The surface this nanobody covers is mostly helical, with a small stretch of loop, and it mixes hydrophobic side chains with charged and polar ones. It belongs to a UPF0033 domain-containing protein from Candidatus Marsarchaeota group 2.

Target sequence: MPYSREVGRGVAVMSQESSGGVRVVDTRGMVCPYPSFEAARAFMQASSGEVIQLITDNEESARSSIPQLLERKGVEFKLEEKQGYWVITFRKP

Starting nanobody: QVQLAESGGGLVQPGGSLRLSCSASGGTFGLISMGWYRQAPGKQRELVASILIPGPTVTNYADSVKGRFTISRDNVEKRVYLEMNNLKPEDTAVYYCNADTVGGEYWGQGTQVTVSS

Here is the predicted structure of the unmutated complex.
């Protein structure tokens, strides 16, 4: 069970900690190569500093193709395994 | 394995235009994006422009070329184009086509663009 606190928005009048919003991209139900396509789309569309959380239930996408894509772009990421899916978190440079 | 072939480079005067073309052939399954990088002598290779291949069009440009260069694609022929307008001496470089796939990255041989009077 994940217990991490996420960076995000508070109530409307509260200050934000992140320099941008968190973009959540849920690709569960998609098979290779579609989670990688969505990861690339989100990366290309994101503003500098924006945090992206890519969700996939495809093990090859989570453990191989998306990490390799991000490594080729020089982007650090965190991979978290959940119950039946993975969350890959990264920041647009 | 993806093979990339570039064309369209050459010598042009400042303010001129060129159009680069790149075709992808071979095993293009899992093709994510194509684009152009450039490398001037003594400098590191830098991204010029990229375009997502599947789905709706998404593009990315280096700040130095925004408003002057346009990337476009032909998904039937697996080809991308870079239309370069208002060329400057600083654009002089070898331009490399790049393809990013789920299984790896591929590069063309490069085409020289020289902007000089």
């Amino acid at each position: 069970m994940p217990y991490s606190r996420e960076v995000g928005r508070g109530v409307a009048v509260m200050s934000q900690e992140s320099s941008g919003g968190v973009r959540v991209v849920d690709t569960r139900g998609m098979v290779c190569p579609y989670p990688s396509f969505e990861a690339a789309r989100a990366f290309m569309q994101a503003s500098s500093g924006e945090v992206i959380q890519l969700i996939t239930d495809n093990e090859e996408s989570a453990r191989s193709s998306i990490p390799q894509l991000l490594e080729r772009k020089g982007v650090e990421f965190k991979l978290e395994e959940k119950q039946g899916y993975w969350v890959i978190t990264f920041r647009k440079p | 394995q993806v093979q990339l072939a570039e064309s369209g480079g050459g010598l042009v005067q400042p303010g001129g235009s060129l159009r680069l073309s790149c075709s992808a052939s071979g095993g293009t399954f899992g093709l994510i994006s194509m684009g152009w990088y450039r490398q001037a002598p003594g400098k590191q290779r830098e991204l010029v422009a990229s375009i997502l291949i599947p789905g709706p069009t998404v593009t990315n440009y280096a700040d130095s070329v925004k408003g002057r260069f346009t990337i476009s694609r032909d998904n039937v022929e697996k080809r991308v184009y870079l239309e370069m307008n208002n060329l400057k001496p600083e654009d002089t470089a070898v331009y490399y086509c790049n393809a990013d796939t789920v299984g790896g990255e591929y590069w063309g041989q490069g085409t020289q663009v020289t902007v000089s009077s």

All structures and outcomes here are computed, with a prediction rather than an experiment deciding each comparison. Each variant is built on the best design so far, called the reference, and compared with it. Numbering runs sequentially along each chain rather than following an antibody scheme, and residues are the binder's unless marked as the target's.

## Variant 1: S50N/L52S

In CDR2, S50 only grazes target M44, while L52 packs against target A40, R41 and M44. The variant comes out behind in the prediction and is dropped. N50 remains peripheral, and S52 keeps only target M44. Losing leucine's hydrophobic bulk is a plausible cause, though the two substitutions are not separated here.

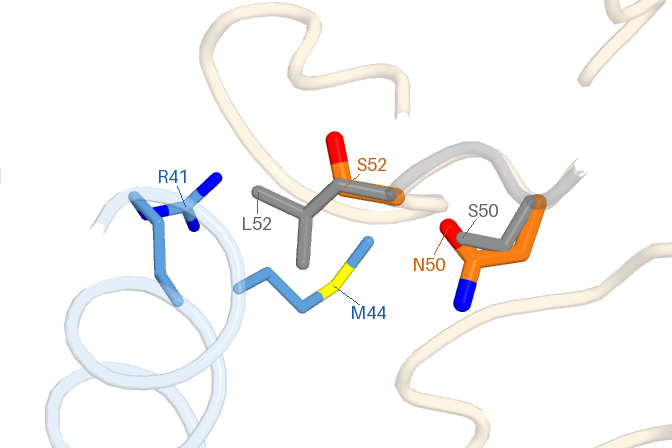
S50N/L52S near target R41 and M44, with the old binder laid onto the new pose, old side chains gray, new ones orange and target residues blue. The close-ups each come from a single predicted structure, whose polar contacts are dashed; some don't hold up in repeat predictions, and the text doesn't count them.

## Variant 2: D100E/G103H

In CDR3, D100 forms a salt bridge with target R72, and G103 has no steady contact. The calculation favors the pair, which becomes the reference. E100 bridges to both target R72 and K73 and packs on target L69 and R72, while H103 brushes target Q68 and R72. Glutamate's extra methylene probably brings the second positive charge within reach, although either substitution could contribute.

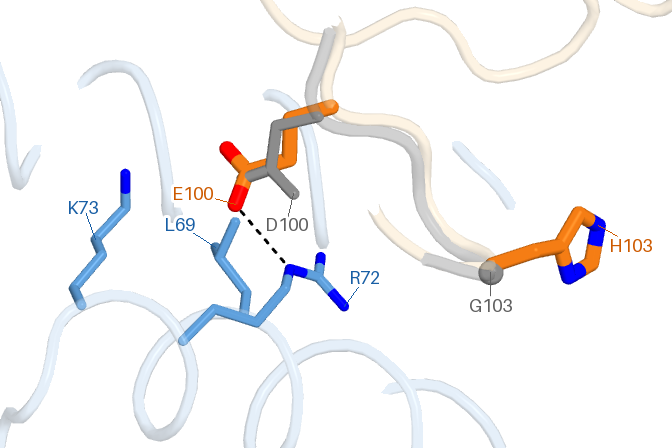
D100E/G103H with target L69, R72 and K73.

## Variant 3: P54F

P54, in CDR2, rests on target F37, and its backbone hydrogen-bonds to target R41. The substitution is disfavored by the calculation and set aside. F54 still meets target F37, but the hydrogen bond goes, and L52 loses target A40. Proline's rigid ring may help hold the loop in shape.

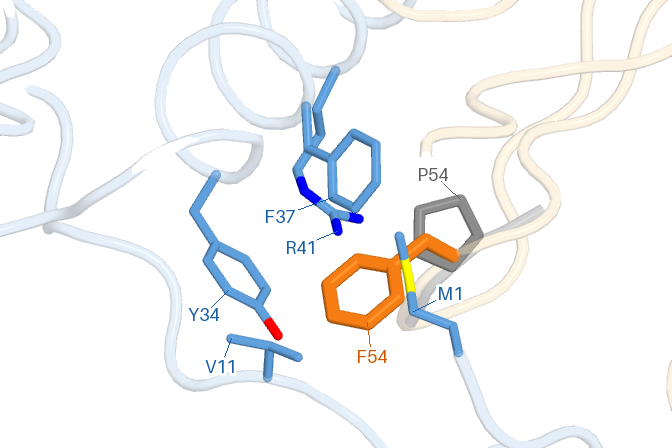
P54F near target F37 and R41, with the old binder laid onto the new pose.

## Variant 4: E100D

This substitution shortens the residue that engages target L69, R72 and K73, leaving H103 in place. It comes out behind in the prediction, so E100 stays. D100 retains only the salt bridge to target R72. Since the charge is unchanged, side-chain length appears to be what matters.

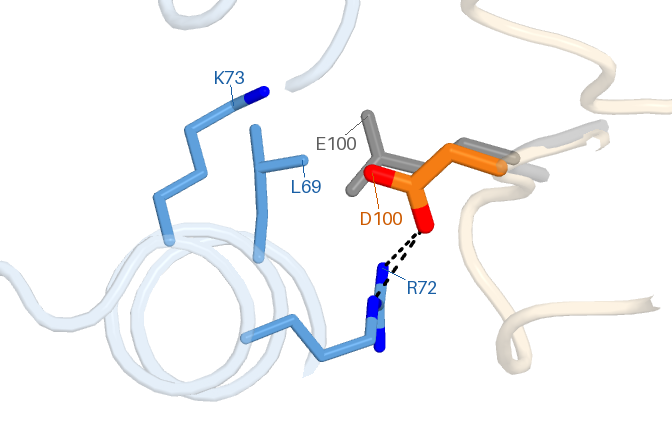
E100D with target L69, R72 and K73.

## Variant 5: I32H

I32, in CDR1, packs against target F37. The variant falls far behind in the prediction and is discarded. H32 reaches target F37, A40 and L69, but E100 loses its hold on target L69 and R72. The polar ring may suit this hydrophobic patch poorly and disturb CDR3, so extra contacts need not mean a better interface.

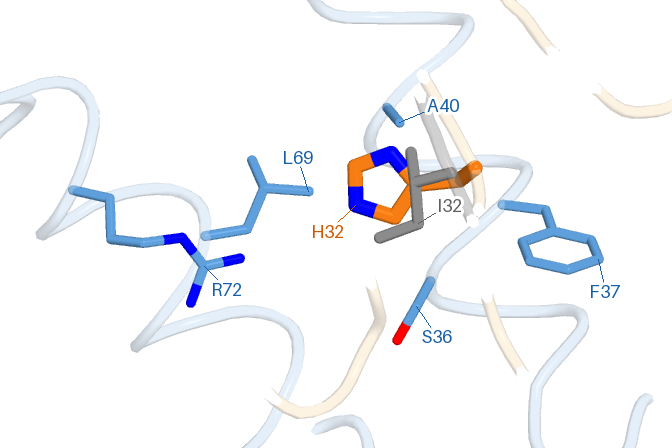
I32H with target F37, A40, L69 and R72.

## Variant 6: F29L/T59S

F29, in CDR1, lies against target P33, whereas T59, in CDR2, hardly meets target M44. The calculation strongly disfavors the pair, and the reference stands. L29 finds no steady contact, and S59 stays marginal. Aromatic rings stack well on proline, making the lost phenylalanine the likelier cause, though this is not isolated.

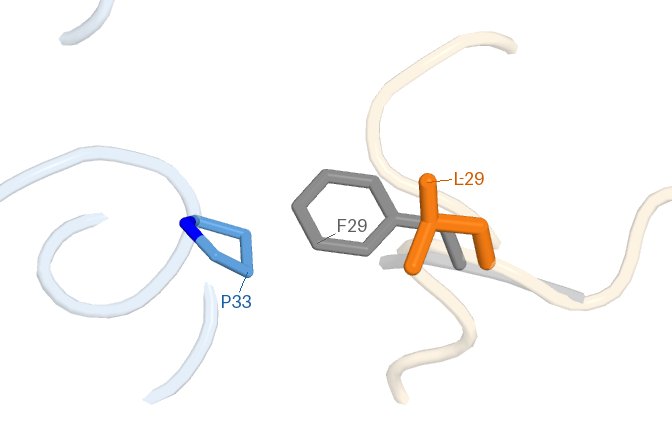
F29L with target P33.

## Variant 7: I51Y

I51, in CDR2, has only a glancing contact with target M44. The variant comes out about level in the prediction and is not adopted. Y51 is just as peripheral, which suggests that this side chain contributes little to the interface.

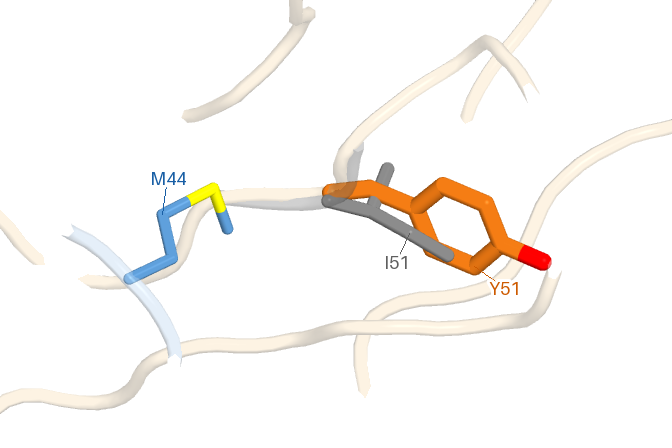
I51Y with target M44.

## Variant 8: S50F

Here S50, at the fringe of target M44, is changed alone. The calculation disfavors the variant, so serine remains. F50 gains no real packing, and L52 loses target A40. A larger side chain at position 50 may unsettle its neighbors without reaching anything useful.

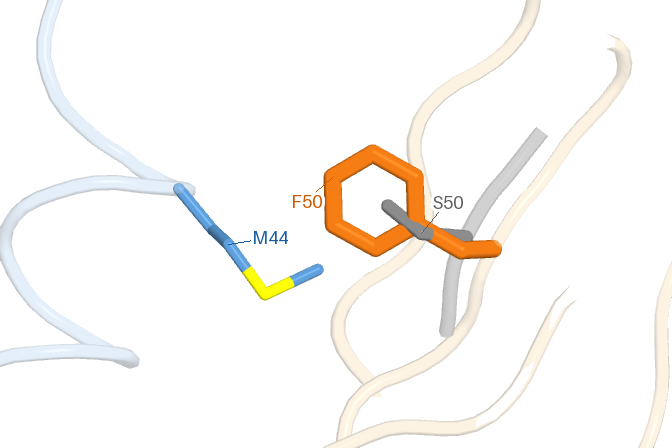
S50F with target M44.

## Variant 9: T101V

T101, in CDR3, hydrogen-bonds to target R72 through its backbone. Valine comes out ahead in the prediction and joins the reference. The same bond persists, so the contacts do not explain the gain. Exchanging a hydroxyl for a methyl group preserves the branched shape and might improve packing within the loop.

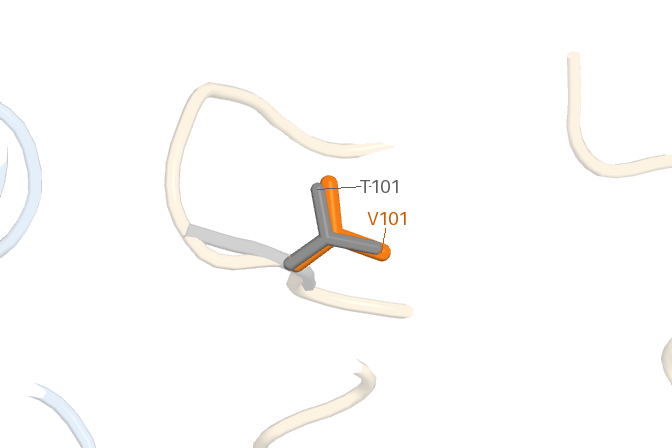
T101V, with no target residue close enough to be drawn.

## Variant 10: F29T/G104R

F29 packs on target P33, and G104, in CDR3, only skims target R72. Together the substitutions are disfavored by the calculation, and neither is kept. T29 has no steady contact and R104 stays marginal, although V102 and H103 gain hydrogen bonds to target R72 and Q68, respectively. Either the missing aromatic ring or the replaced glycine could be responsible.

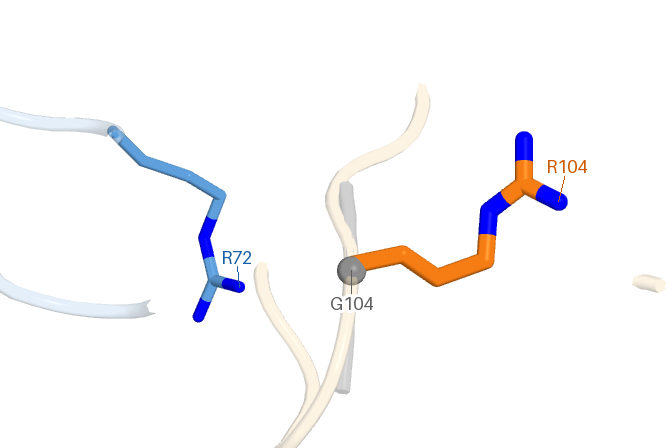
G104R with target R72.

## Variant 11: P54F

P54, still resting on target F37, is now replaced in the reference carrying V101. The variant again comes out behind in the prediction, and proline stays. F54 packs on target F37 and R41, but V102 loses target P33. In both backgrounds a contact elsewhere disappears, suggesting that the bulkier, less constrained residue shifts how the binder sits.

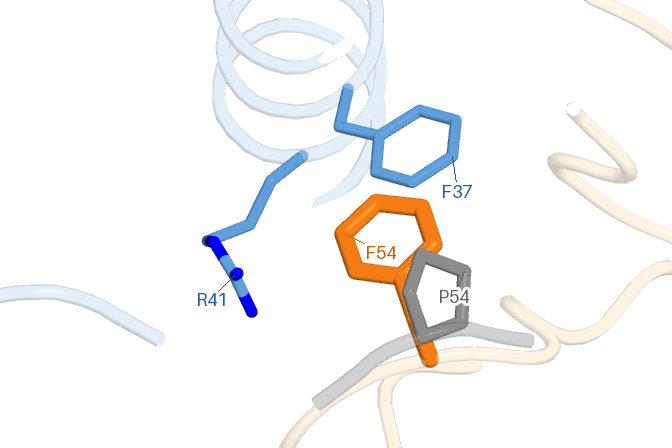
P54F with target F37 and R41.

## Variant 12: G55K

G55, in CDR2, makes only faint contact with target R41. The calculation favors lysine, and this variant becomes the reference. The backbones of K55 and P56 now hydrogen-bond to target R41, and P56 also packs against it, while E100 gives up target L69. Lysine forms no salt bridge, so the benefit probably comes from a loop shape that presents its carbonyls to the arginine.

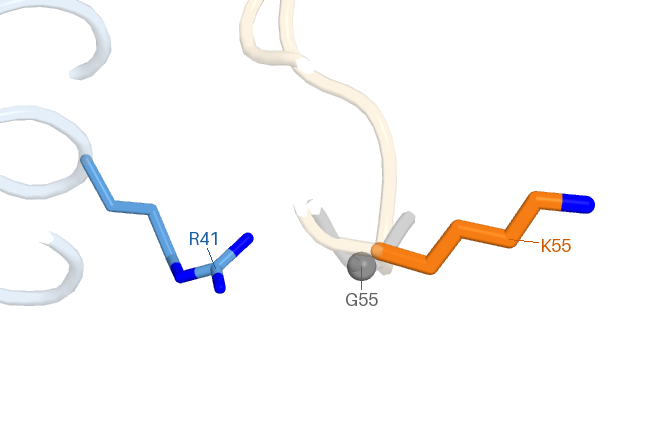
G55K with target R41.

## Variant 13: L52A

L52 spans target A40, R41 and M44. Trimmed to alanine, it comes out far behind in the prediction, so leucine is retained. A52 touches only target M44, and new contacts from P54, V58 and N60 do not compensate. Serine lost the same contacts, and this single substitution supports the idea that the patch needs a sizeable hydrophobic side chain.

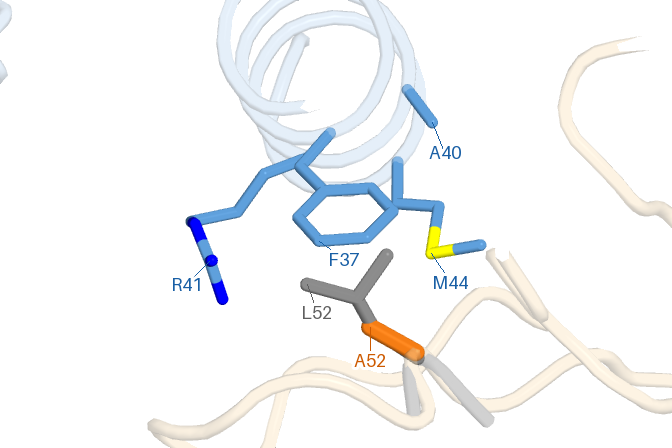
L52A with target A40, R41 and M44.

## Variant 14: P56I

P56, in CDR2, both packs against target R41 and hydrogen-bonds to it through the backbone. The substitution is heavily disfavored by the calculation and left out. I56 keeps the packing, but the backbone bonds from positions 55 and 56 vanish, and I32 moves from target F37 to target S36. Proline probably fixes the turn that makes those bonds possible.

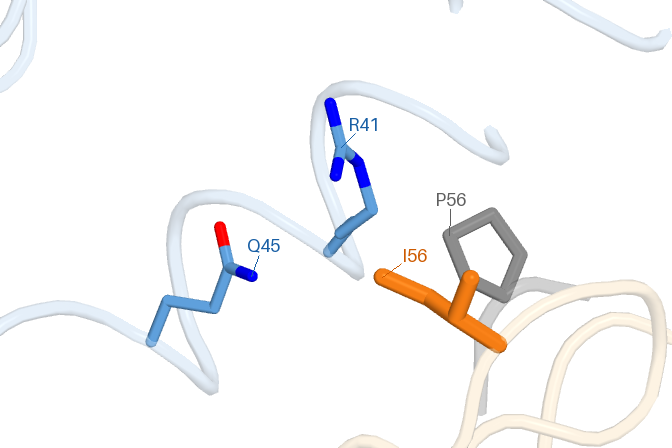
P56I with target R41 and Q45.

## Variant 15: I32L

I32, which lies on target F37, is exchanged for its isomer. The prediction puts the variant behind, and the reference is unchanged. L32 keeps target F37, and both it and V102 add packing on target S36. These contacts do not explain the decline, but isoleucine's branching near the backbone may fit the site better.

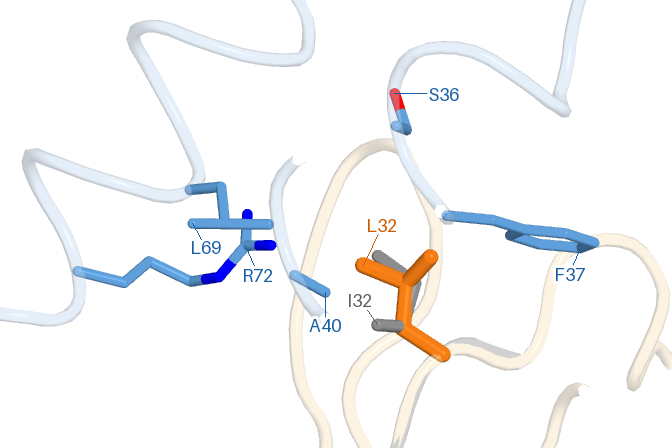
I32L with target S36 and F37.

## Variant 16: I32Y/P56Y

Tyrosines replace I32, on target F37, and P56, on target R41. The calculation disfavors this variant by a wide margin, and it is not carried forward. Y32 packs on target F37, A40 and L69 and hydrogen-bonds to target R72. Y56 still packs on target R41, but both backbone bonds to that arginine are lost. This echoes P56I, though a ring at position 32 may share the blame.

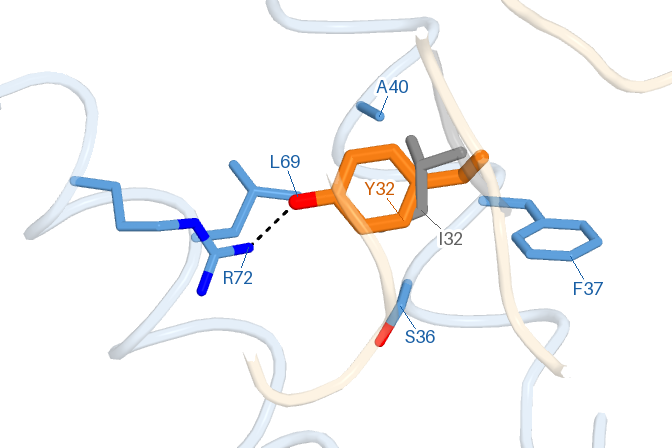
I32Y with target F37, A40, L69 and R72.

## Variant 17: G104L

G104 sits at the edge of the interface, scarcely touching target R72. The variant comes out far behind in the prediction, and glycine stays. The model cannot place this binder with confidence, so no new contacts can be read. CDR3 may need glycine's flexibility or small size here, which would also fit the variant containing G104R.

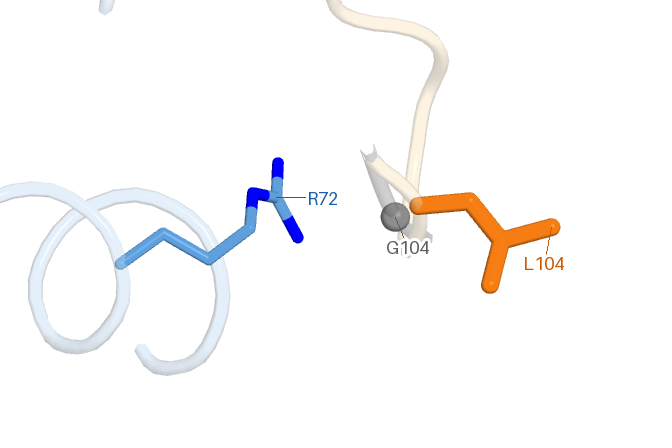
G104L with target R72.

## The resulting design

The best design is variant 12, which carries G55K/D100E/T101V/G103H. It comes out far ahead of the starting nanobody in the prediction, and its interface is modelled with confidence.

Final sequence: QVQLAESGGGLVQPGGSLRLSCSASGGTFGLISMGWYRQAPGKQRELVASILIPKPTVTNYADSVKGRFTISRDNVEKRVYLEMNNLKPEDTAVYYCNAEVVHGEYWGQGTQVTVSS

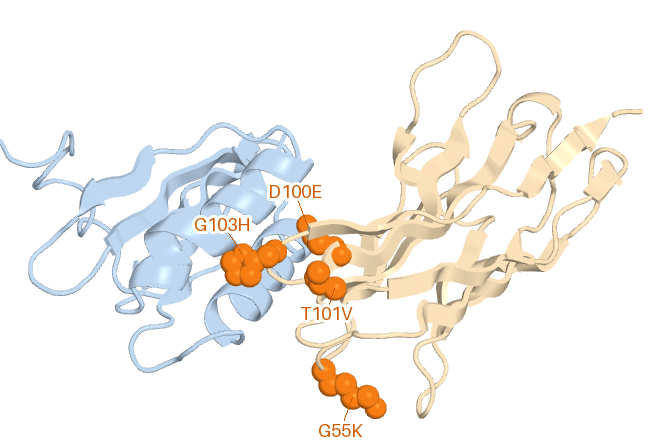
The whole final complex, with the target pale blue, the binder pale orange and side chains that differ from the start as orange spheres.

The predictions favor closely fitted hydrophobic side chains along one side of the site: isoleucine at 32 and proline at 54 against target F37, and leucine at 52 across target A40, R41 and M44. F29 and V102 cover target P33, and V58 covers target M44 and Q45. The case for an aromatic ring at 29 rests on paired substitutions, while V58 and V102 are untested.

Around the target's positive charges, the predictions favor reach and backbone geometry. Glutamate at 100 spans target R72 and K73, valine at 101 keeps a backbone bond to target R72, and K55 with P56 offers backbone bonds to target R41. In the final model H103 hydrogen-bonds to target E60 and Q68 and packs on target S65, though its own contribution is never isolated.

The calculation disfavors shrinking L52 or E100, replacing P54 or P56, putting rings or even leucine at 32, and adding bulk at 50 or 104. On this target, it tends to favor preserving snug packing and loop shape over simply touching more residues.